The target is a predicted PIN-domain nuclease from Dyadobacter: MKLLFDENISYRIVKKLKSSFPDSIHVSHTPLQYASRDRYIWEYAKNKGYIIVTFDEDFKDLADLLSFPPKVILLKTGNCSTNAVARLLLNTLTEITTFNNSGVYGLMEIS

The starting binder is an antibody Fv: VH: EVQLLESGGGLVQPGGSLRLSCAASGLDFSKYTMTWVRQAPGKGLEWVSGITSKTRKTYYADSVKGRFTISRDNSKNTLYLQMNSLRAEDTAVYYCAKAQPGTLFLEYWGQGTLVTVSS VL: DIQMTQSPSSLSASVGDRVTITCRSSQGIFDNLAWYQQKPEKAPQSLIYAASNLHSGVPSRFSGSGSGTDFTLTISNLQPEDFATYYCQQIFIVPSTFGGGTKVEIK

A model of the two together, with the target as the first chain:
Amino acid sequence: MKLLFDENISYRIVKKLKSSFPDSIHVSHTPLQYASRDRYIWEYAKNKGYIIVTFDEDFKDLADLLSFPPKVILLKTGNCSTNAVARLLLNTLTEITTFNNSGVYGLMEIS
Amino acid sequence: EVQLLESGGGLVQPGGSLRLSCAASGLDFSKYTMTWVRQAPGKGLEWVSGITSKTRKTYYADSVKGRFTISRDNSKNTLYLQMNSLRAEDTAVYYCAKAQPGTLFLEYWGQGTLVTVSS
Amino acid sequence: DIQMTQSPSSLSASVGDRVTITCRSSQGIFDNLAWYQQKPEKAPQSLIYAASNLHSGVPSRFSGSGSGTDFTLTISNLQPEDFATYYCQQIFIVPSTFGGGTKVEIK
């Protein structure tokens, strides 16, 4: 499974997660502009098979409007460090794997 | 059989208010994004407003933002459009439409209700 | 907002003709385009979604193509009931804007 991290998460998270999520990227490594409109990030993730990881509640509205793919992991933690985000994702790896394989759920909220 | 039936149109003076309703049947209304589209006499289609199913997020065209309010009552299978501060350019047939699941494509349309804004 | 430009604004054709209507978006929308048919004094009818997929019950003489910014609706073997106004709509972002319409008239 491949994760796409939006602009509000540090690009350094990709390296921290290399062993568990080796094909993951940050939006800065896409052809999209760093501050690209959420709809273009959505379409990129859909076409390339990424799960979007974000703090941005607007992706919850997009998931309601457009369904999945792509699937969305919404971080409900508030402000936290890159290390805290990485640890949270690693600690929920089993649940994320189940989510990735689901044909029913397109949005996962982690708090 | 999906059916959408608009009501509440009529003649109103500029600056006035009007509330449109759209009664839906033959579908699980609560699952779908709903939309208002209007058409001024002799003119093309204009997207007016939309409301999502789960989050109830609302969207408006710039031409109506701040004056129109979309809402839904899922227990009554009814979509609403509250129109305030009406202007002559709001004169149109107003259509209720249902989006296809997972897209913005307007899959089913009502027959429309006429709103005339005139002195 | 994404502007949608339709051409021509009108055309005249005979029964049996092949007609082509074009729609251009002001920015890339991938395949997120729909087509609708409207007859005088009637509500619009849904024809095509995602640029090329026929909506249920639409005759196979209708076809859509294109991606990115340039899209085409083709009606082969035009029938009397096909004389109508046709609208494109971008279904990519809200506000989900329409083209100006193309009136297909009998000649």
């Amino acid at each position: 499974m491949k994760l796409l991290f939006d602009e509000n998460i540090s690009y350094r998270i990709v390296k921290k997660l290399k062993s568990s999520f080796p094909d993951s990227i940050h939006v800065s490594h896409t052809p999209l502009q760093y501050a690209s409109r959420d709809r273009y990030i959505w379409e990129y993730a859909k076409n390339k098979g990424y799960i979007i990881v974000t703090f941005d509640e607007d992706f919850k509205d997009l998931a309601d409007l457009l369904s999945f793919p792509p699937k969305v992991i919404l971080l409900k933690t508030g402000n936290c460090s890159t290390n805290a985000v990485a640890r949270l994702l690693l600690n929920t790896l089993t649940e994320i794997t189940t989510f990735n394989n689901s044909g029913v759920y397109g949005l996962m909220e982690i708090s | 059989e999906v059916q959408l039936l608009e009501s509440g149109g009529g003649l109103v003076q500029p600056g006035g208010s009007l509330r449109l309703s759209c009664a839906a049947s033959g579908l699980d209304f609560s699952k779908y994004t709903m939309t208002w589209v209007r058409q001024a006499p002799g003119k093309g289609l204009e997207w007016v407003s939309g409301i999502t199913s789960k989050t109830r997020k609302t969207y408006y065209a710039d031409s109506v933002k701040g004056r129109f309010t979309i809402s839904r009552d899922n227990s009554k299978n009814t979509l609403y459009l509250q129109m305030n501060s009406l202007r002559a350019e709001d004169t149109a047939v107003y259509y209720c439409a249902k989006a296809q699941p997972g897209t913005l494509f307007l899959e089913y349309w009502g027959q429309g209700t006429l709103v005339t804004v005139s002195s | 907002d994404i502007q949608m430009t339709q051409s021509p604004s009108s055309l005249s054709a005979s029964v049996g003709d092949r007609v082509t209507i074009t729609c251009r978006s002001s920015q890339g929308i991938f395949d997120n385009l729909a087509w609708y048919q409207q007859k005088p004094e009637k509500a619009p009818q849904s024809l095509i979604y995602a640029a090329s997929n026929l909506h249920s019950g639409v005759p196979s003489r209708f076809s859509g193509s294109g991606s990115g910014t340039d899209f085409t609706l083709t009606i082969s073997n035009l029938q009397p009931e096909d004389f109508a106004t046709y609208y494109c709509q971008q279904i990519f972002i809200v506000p989900s804007t329409f083209g100006g319409g193309t009136k297909v008239e009998i000649k």

The site comprises the target's helical residues Arg39, Tyr40, Glu43, Lys46, Asn47, Lys60, Asp61, Asp64, Leu65 and Leu66, with Arg37 and Ser67 in loops. At the start, the heavy chain (HC) meets the stretch from Lys60 to Leu65, mainly through CDR-H2, while the light chain (LC) meets Arg39, Tyr40 and Glu43.

Binder residues carry HC or LC and are numbered sequentially along each chain; residues without a prefix are the target's. Each variant is made from, and compared with, the best design so far, called the template. Every structure and every effect on binding described here comes from computation, not experiment.

## HC 33 and LC 92

What happens on changing HC threonine 33 to serine and LC phenylalanine 92 to leucine? Predicted binding is greatly reduced, and the starting design remains the template.

HC Thr33 rests against Leu65, while LC Phe92 lies against Arg39 and Tyr40 and hydrogen-bonds to Arg39 through its backbone. The variant cannot be placed reliably on the target. Both edits remove nonpolar surface, which may loosen each chain's hold, but their effects cannot be separated.

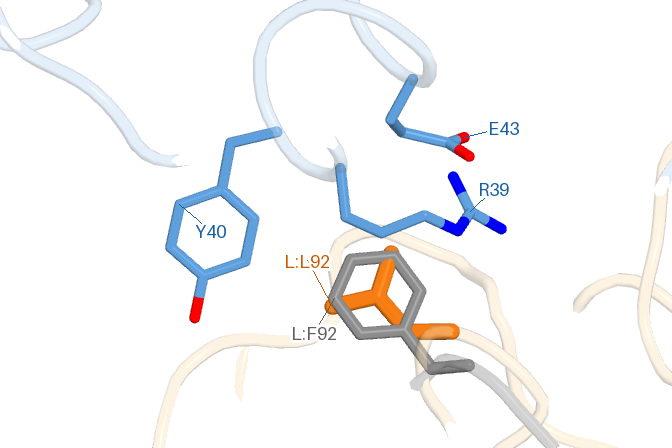
LC phenylalanine 92 to leucine near Arg39, Tyr40 and Glu43, with the old side chain gray, the new one orange and target residues blue. Here and below, any dashes link polar atoms that lie close in one sampled model; the description keeps to bonds found in a majority of the models.

## HC 103 and LC 93

How does the design respond to HC threonine 103 to serine with LC isoleucine 93 to glutamate? The pair is predicted to be advantageous, and both edits enter the template.

LC Ile93 leans on Arg39, whereas LC Glu93 forms a salt bridge with Arg37. An acidic side chain suits a patch of arginines. HC 103 only grazes Leu65 and Leu66 before and after, so the salt bridge is the likelier explanation, though it is not tested alone.

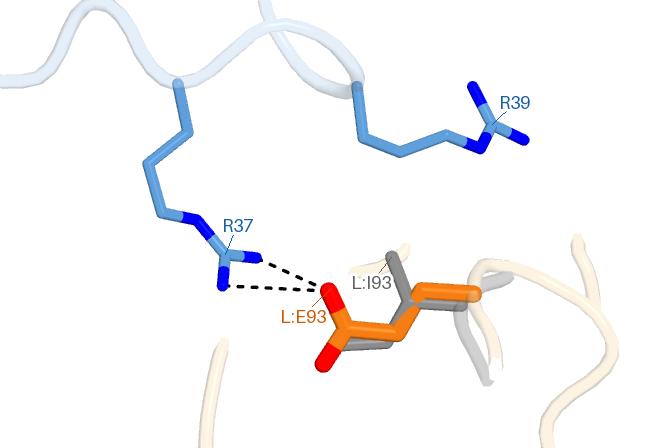
LC isoleucine 93 to glutamate beside Arg37 and Arg39.

## HC 103, HC 104 and LC 93

What follows from HC serine 103 to tyrosine, HC leucine 104 to tryptophan and LC glutamate 93 to aspartate? The modelled interface deteriorates sharply, and the template stands.

No dependable binding pose emerges. In the template, HC Ser103 skims Leu65 and Leu66 and HC Leu104 rests on Leu65, so large rings might crowd this spot. Aspartate keeps the charge at LC 93 but is shorter and might not reach Arg37.

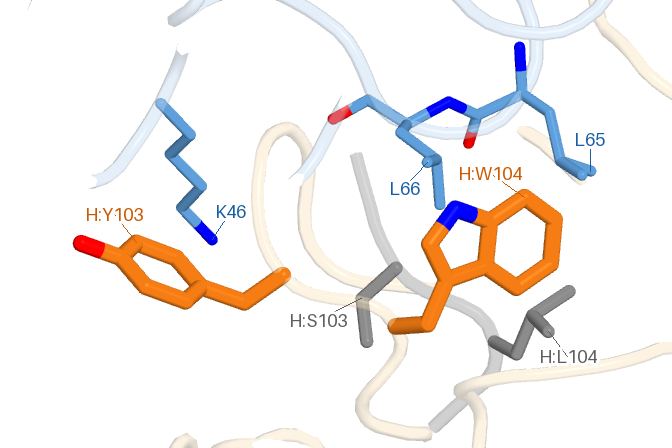
HC leucine 104 to tryptophan and HC serine 103 to tyrosine, with Lys46, Leu65 and Leu66.

## HC 54, 56 and 59

What comes of HC lysine 54 to arginine, HC arginine 56 to proline and HC tyrosine 59 to aspartate? Together they are predicted to be severely damaging, and none is kept.

HC Lys54 lies against Asp64 and hydrogen-bonds to it through the backbone; HC Arg56 and HC Tyr59 only brush Asp64 and Asp61, respectively. The variant's placement is too uncertain to show new contacts. Proline could distort the loop that holds Asp64, and the added aspartate could be repelled by this acidic patch.

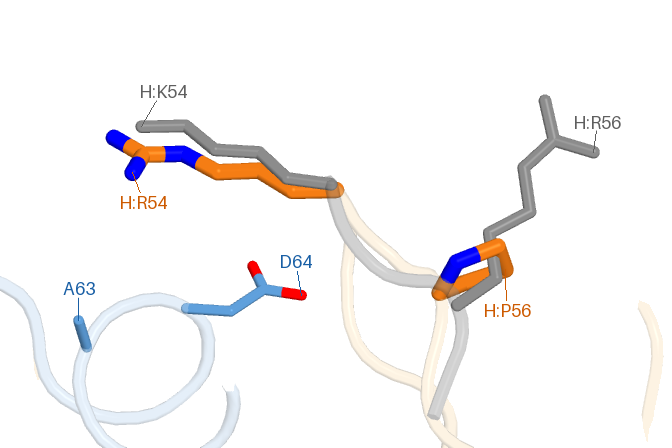
HC lysine 54 to arginine and HC arginine 56 to proline, near Ala63 and Asp64.

## HC 57 and LC 92

How does HC lysine 57 to histidine fare alongside LC phenylalanine 92 to methionine? This variant underperforms badly in silico and is set aside.

HC His57 trades the lysine's contact with Asp61 for packing and a hydrogen bond at Asp64, but HC Ser53 and HC Lys54 lose their bonds to Asp64. LC Met92 keeps the Arg39 contacts without reaching Tyr40. New backbone bonds from HC Gly102 to Lys46 and Leu66 apparently cannot offset these losses.

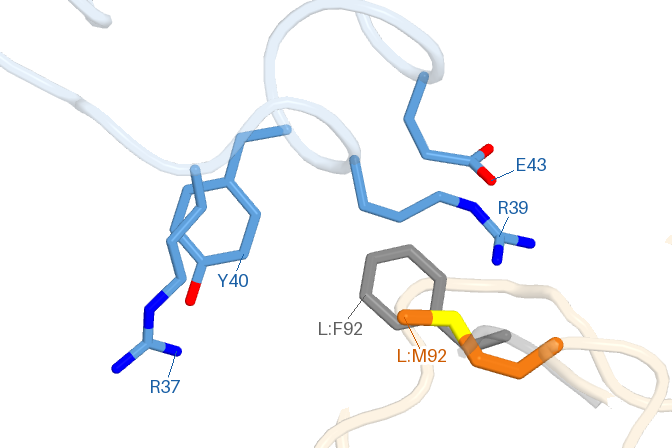
LC phenylalanine 92 to methionine among Arg37, Arg39, Tyr40 and Glu43.

## HC 56 and LC 32

What is the effect of HC arginine 56 to leucine with LC asparagine 32 to histidine? Predicted binding is improved, and this variant becomes the template.

LC Asn32 hydrogen-bonds to Glu43. Histidine preserves that bond and also lays its ring against the glutamate, a plausible source of the gain. HC 56 stays marginal to Asp64. Elsewhere, HC Ser53 adds a backbone hydrogen bond to Asp64 and LC Gln27 bonds to Arg37, so the benefit may be spread across both chains.

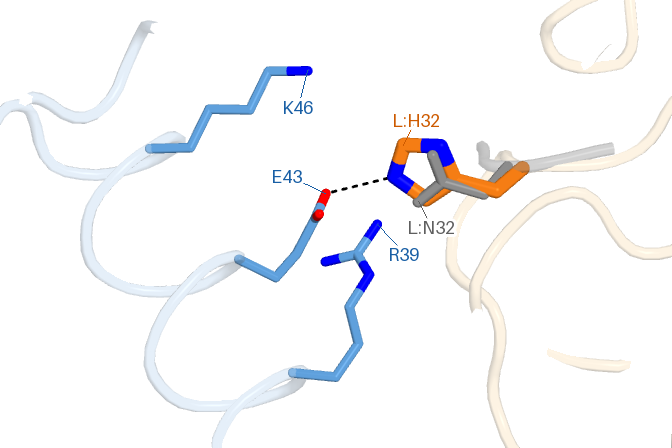
LC asparagine 32 to histidine, with Arg39, Glu43 and Lys46.

## HC 54, HC 103 and LC 92

What results from HC lysine 54 to histidine, HC serine 103 to alanine and LC phenylalanine 92 to lysine? The combination is predicted to diminish binding greatly, so the template is retained.

LC Lys92 still holds Arg39, but it gives up Tyr40 and brings positive charge near Arg37 and Arg39. HC His54 makes no lasting contact, and HC Thr52 and HC Ser53 lose their hydrogen bonds to Asp64. These costs seem to outweigh closer contact and a backbone bond between HC Ala103 and Leu65, plus a salt bridge from HC Lys57 to Asp61.

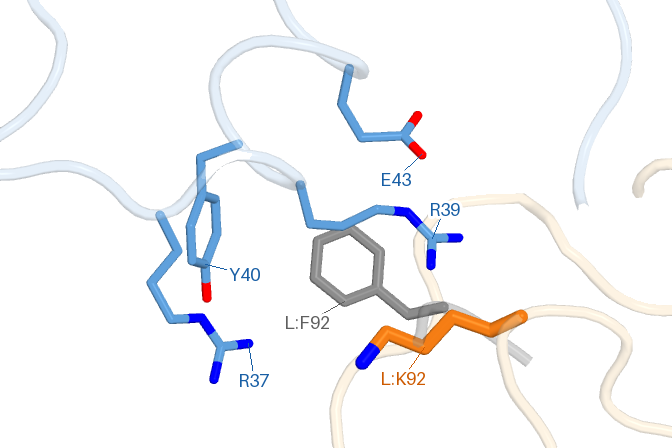
LC phenylalanine 92 to lysine, with Arg37, Arg39, Tyr40 and Glu43.

## HC 54 and LC 93

Where do HC lysine 54 to tyrosine and LC glutamate 93 to glycine lead? The modelled interface deteriorates markedly, and neither edit is carried forward.

HC Tyr54 reproduces the lysine's packing and backbone bond at Asp64. Glycine, however, has no side chain to pair with Arg37: the salt bridge disappears, as does the bond from LC Gln27 to that arginine. The contacts therefore point toward LC 93 as the main cost, without proving it.

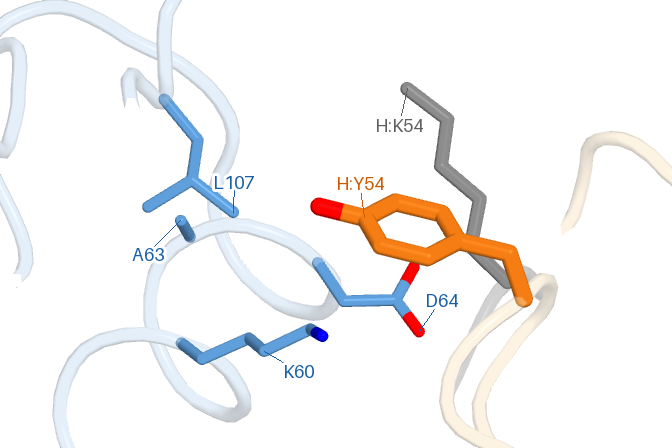
HC lysine 54 to tyrosine, with Lys60, Ala63, Asp64 and Leu107.

## HC 54, 55 and 102

What do HC lysine 54 to isoleucine, HC threonine 55 to lysine and HC glycine 102 to serine do? The variant underperforms in silico, leaving the template in place.

HC Thr55 hydrogen-bonds to Asp61 and Asp64. Lysine still lies against Lys60 and Asp64 but makes none of those bonds, despite its complementary charge. HC Ile54 nearly loses touch with Asp64, HC Ser53 stops bonding to it, and HC 102 stays peripheral. HC Lys57 gains a salt bridge to Asp61, but well-placed hydrogen bonds appear to matter more here than added charge.

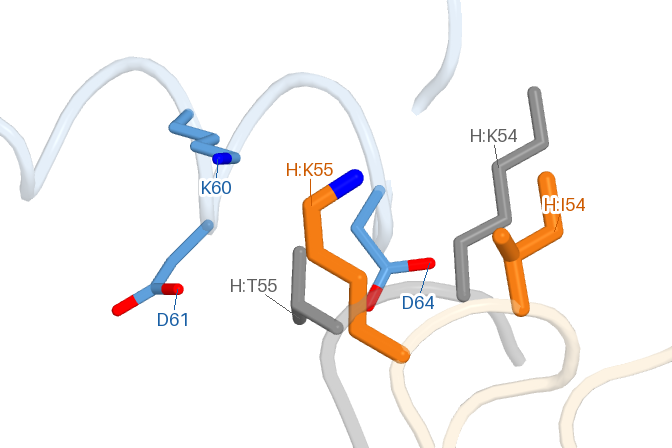
HC threonine 55 to lysine and HC lysine 54 to isoleucine, facing Lys60, Asp61 and Asp64.

## HC 55 and 59

How do HC threonine 55 to serine and HC tyrosine 59 to phenylalanine affect the interface? They are predicted to be strongly damaging and are not adopted.

Serine keeps the hydrogen bonds to Asp64 but loses the one to Asp61, along with the packing against Lys60 and Asp64. Threonine's methyl group may both fill space and orient the hydroxyl. HC 59 shifts from a faint contact with Asp61 to one with Leu65. HC Ser53 loses its backbone bond to Asp64, and a salt bridge from HC Lys57 to Asp61 again fails to compensate.

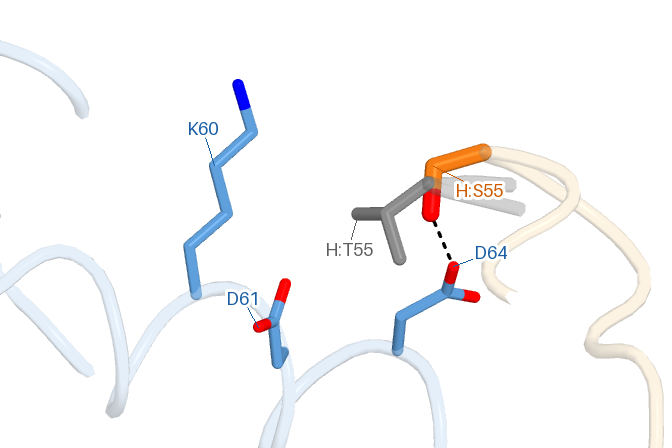
HC threonine 55 to serine beside Lys60, Asp61 and Asp64.

## HC 52 and LC 92

What happens with HC threonine 52 to valine and LC phenylalanine 92 to leucine? Predicted binding is steeply reduced, and the template does not change.

The model finds no trustworthy arrangement for this complex. Valine matches threonine's shape but lacks the hydroxyl with which HC Thr52 can bond to Asp64. Leucine removes the ring that lies against Arg39 and Tyr40. Either loss could contribute.

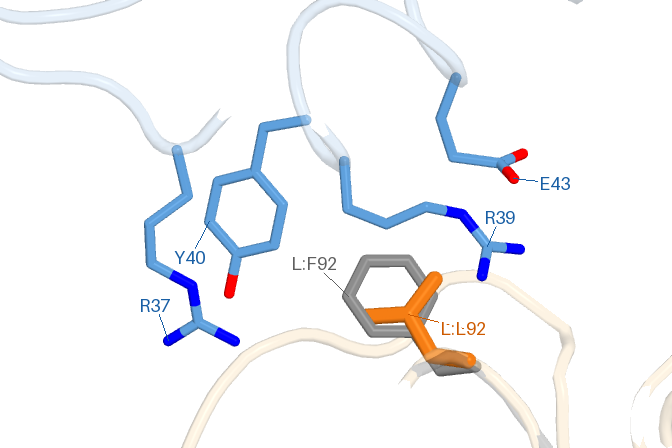
LC phenylalanine 92 to leucine, surrounded by Arg37, Arg39, Tyr40 and Glu43.

## HC 103 and LC 94

What about HC serine 103 to glutamate with LC valine 94 to arginine? This variant falls far behind the template in silico and is dropped.

In the template, LC Val94 rests against Leu65 and HC Ser103 just reaches it. The variant has no reliable pose to inspect, but long, charged side chains are plausibly poor neighbours for a leucine, because burying them means stripping away water.

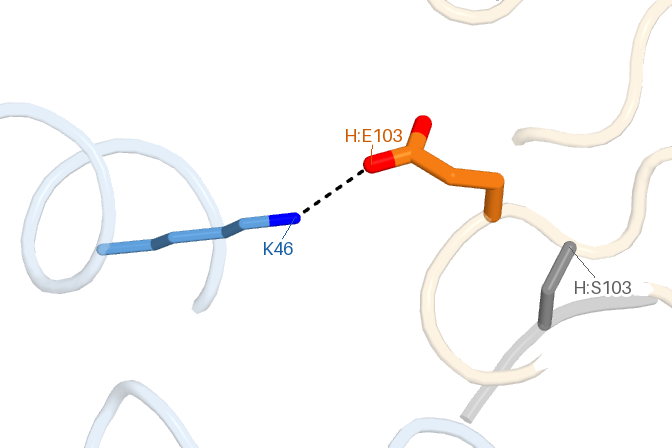
HC serine 103 to glutamate, shown with Lys46.

## HC 53, HC 54 and LC 32

What follows from HC serine 53 to alanine, HC lysine 54 to phenylalanine and LC histidine 32 to tyrosine? These edits are predicted to boost binding, and all three join the template.

LC Tyr32 keeps the packing and hydrogen bond at Glu43, and its longer reach adds a bond to Lys46. HC Ala53 gives up a side-chain bond to Asp64, but it and HC Phe54 retain their backbone bonds, suggesting that neither the hydroxyl nor the positive charge is essential. HC Phe54 also lies against Asp64, as the lysine did.

Leu65 changes partners, leaving HC Leu104 and LC Val94 for HC Tyr59 and a backbone bond with HC Ser103. No single edit can be credited.

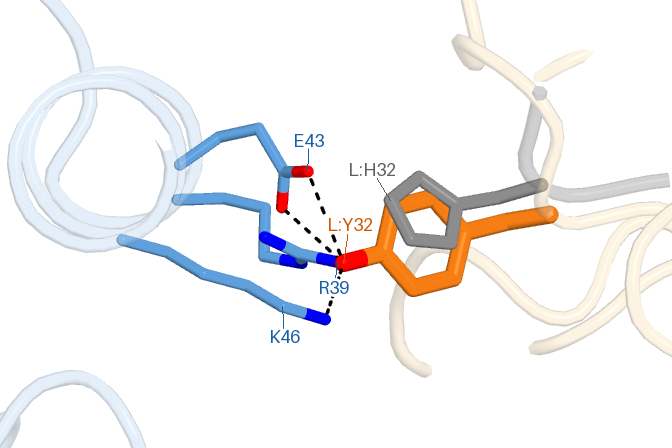
LC histidine 32 to tyrosine, with Arg39, Glu43 and Lys46.

## LC 30 and 32

How does the complex respond to LC phenylalanine 30 to arginine and LC tyrosine 32 to glutamate? The modelled interface deteriorates greatly, and both edits are discarded.

LC Arg30 still lies against Tyr40 and Glu43 and adds a salt bridge to Glu43. LC Glu32 pairs with Arg39 and Lys46 but sits close to Glu43, where it once had a hydrogen bond and now faces repulsion. The binder shifts, gaining bonds from HC Thr33 and HC Gly102 while CDR-H2 loses contacts with Asp64 and Lys60. New salt bridges seem not to repay that displacement.

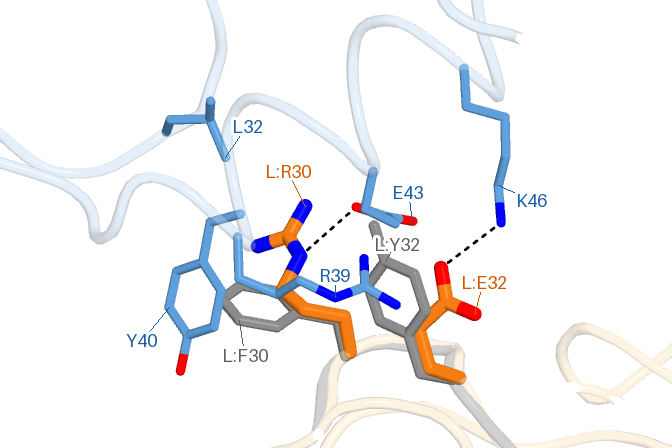
LC tyrosine 32 to glutamate and LC phenylalanine 30 to arginine, with the old binder laid onto the new pose near the target's Leu32, Arg39, Tyr40, Glu43 and Lys46.

## HC 104 and LC 30

What comes of HC leucine 104 to valine with LC phenylalanine 30 to methionine? The pair is predicted to be very damaging, so the template is kept.

The variant yields no credible pose. HC Leu104 now only grazes Leu65, whereas LC Phe30 lies against Tyr40 and Glu43. Replacing that flat ring with a flexible chain is the more obvious suspect, though valine could also alter the shape of CDR-H3.

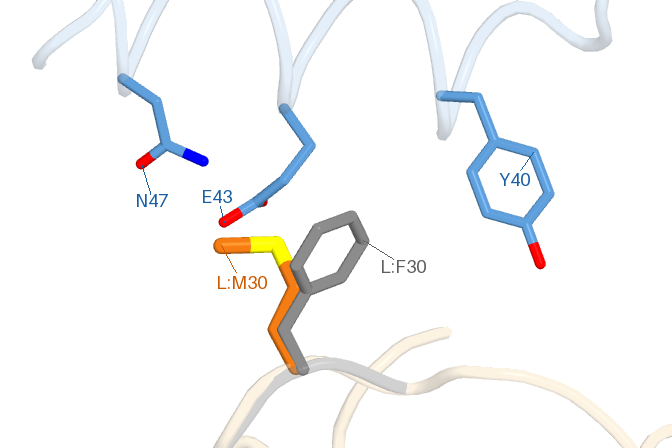
LC phenylalanine 30 to methionine near Tyr40, Glu43 and Asn47, with the variant laid onto the earlier design's pose.

## HC 57 and 102

What is the effect of HC lysine 57 to asparagine and HC glycine 102 to phenylalanine? Predicted binding is heavily reduced, and the template stays.

Locally, both edits find partners. HC Asn57 hydrogen-bonds to Asp61, which the lysine leans on, and HC Phe102 settles against Leu66 and Ser67, which glycine hardly reaches. Yet HC Ala53 and HC Phe54 lose their backbone bonds to Asp64, and HC Thr52 leaves Leu65. The added bulk may lever CDR-H2 out of position.

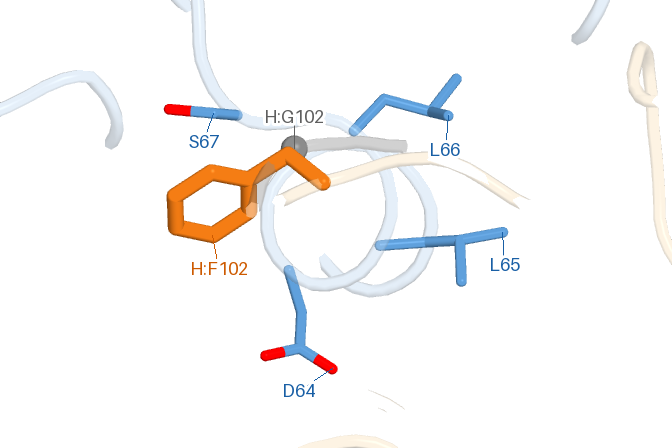
HC glycine 102 to phenylalanine, with Asp64, Leu65, Leu66 and Ser67.

## LC 28 and 92

How do LC glycine 28 to lysine and LC phenylalanine 92 to tyrosine fare? They are predicted to diminish binding sharply, and neither is retained.

LC Lys28 loses glycine's backbone bond to Tyr40. LC Tyr92 keeps the Arg39 contacts but also loses Tyr40, so even an aromatic replacement does not preserve that contact in this pairing. HC Lys57 gains a salt bridge to Asp61, while HC Thr52, HC Ala53 and HC Thr55 lose contacts with Leu65, Asp64 and Asp61, respectively.

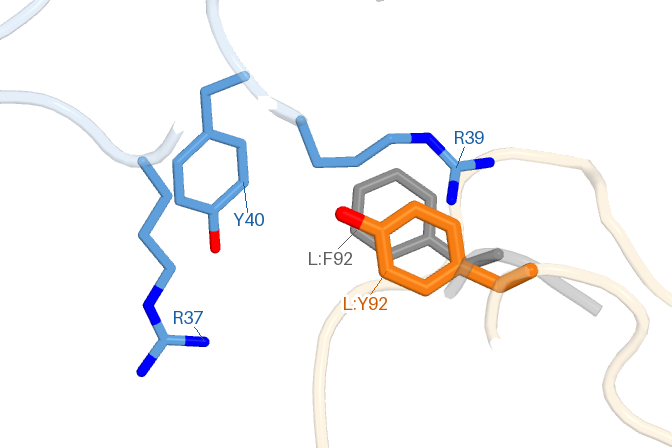
LC phenylalanine 92 to tyrosine beside Arg37, Arg39 and Tyr40.

## The design and its target

The best design overall carries HC Ala53, HC Phe54, HC Leu56, HC Ser103, LC Tyr32 and LC Glu93. It far outperforms the starting design in silico, and its interface is modelled with confidence.

Its sequence is: VH: EVQLLESGGGLVQPGGSLRLSCAASGLDFSKYTMTWVRQAPGKGLEWVSGITAFTLKTYYADSVKGRFTISRDNSKNTLYLQMNSLRAEDTAVYYCAKAQPGSLFLEYWGQGTLVTVSS VL: DIQMTQSPSSLSASVGDRVTITCRSSQGIFDYLAWYQQKPEKAPQSLIYAASNLHSGVPSRFSGSGSGTDFTLTISNLQPEDFATYYCQQIFEVPSTFGGGTKVEIK

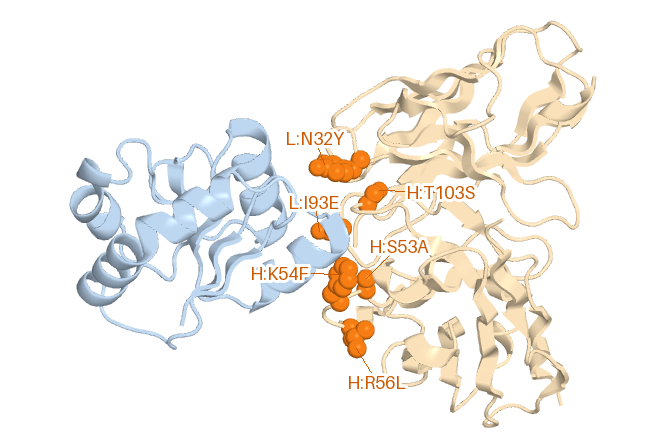
The whole final complex, with the target pale blue, the binder pale orange and side chains that differ from the start as orange spheres.

Because the edits come in groups, preferences at single positions are inferences. Around Asp61 and Asp64, the predictions favor threonines at HC 52 and HC 55, which combine hydrogen bonding with close packing, and a loop shape that points the backbone of HC 53 and HC 54 at Asp64. HC Lys57 lies against Asp61, while Leu65 is met by HC Thr52, HC Tyr59 and the backbone of a small residue at HC 103.

On the LC side, they favor phenylalanines at LC 30 and LC 92 against Tyr40 and its neighbours, with LC Gln27 and LC Gly28 supplying hydrogen bonds. LC 32 suits a hydrogen-bonding ring, with tyrosine reaching both Glu43 and Lys46, and LC 93 suits a glutamate that pairs with Arg37.

The predictions disfavor bulky or charged additions around Leu65 and Leu66, positive charge beside Arg37 and Arg39, and negative charge beside Glu43. Above all, they disfavor new contacts gained at the expense of the hold on Asp64 or Tyr40.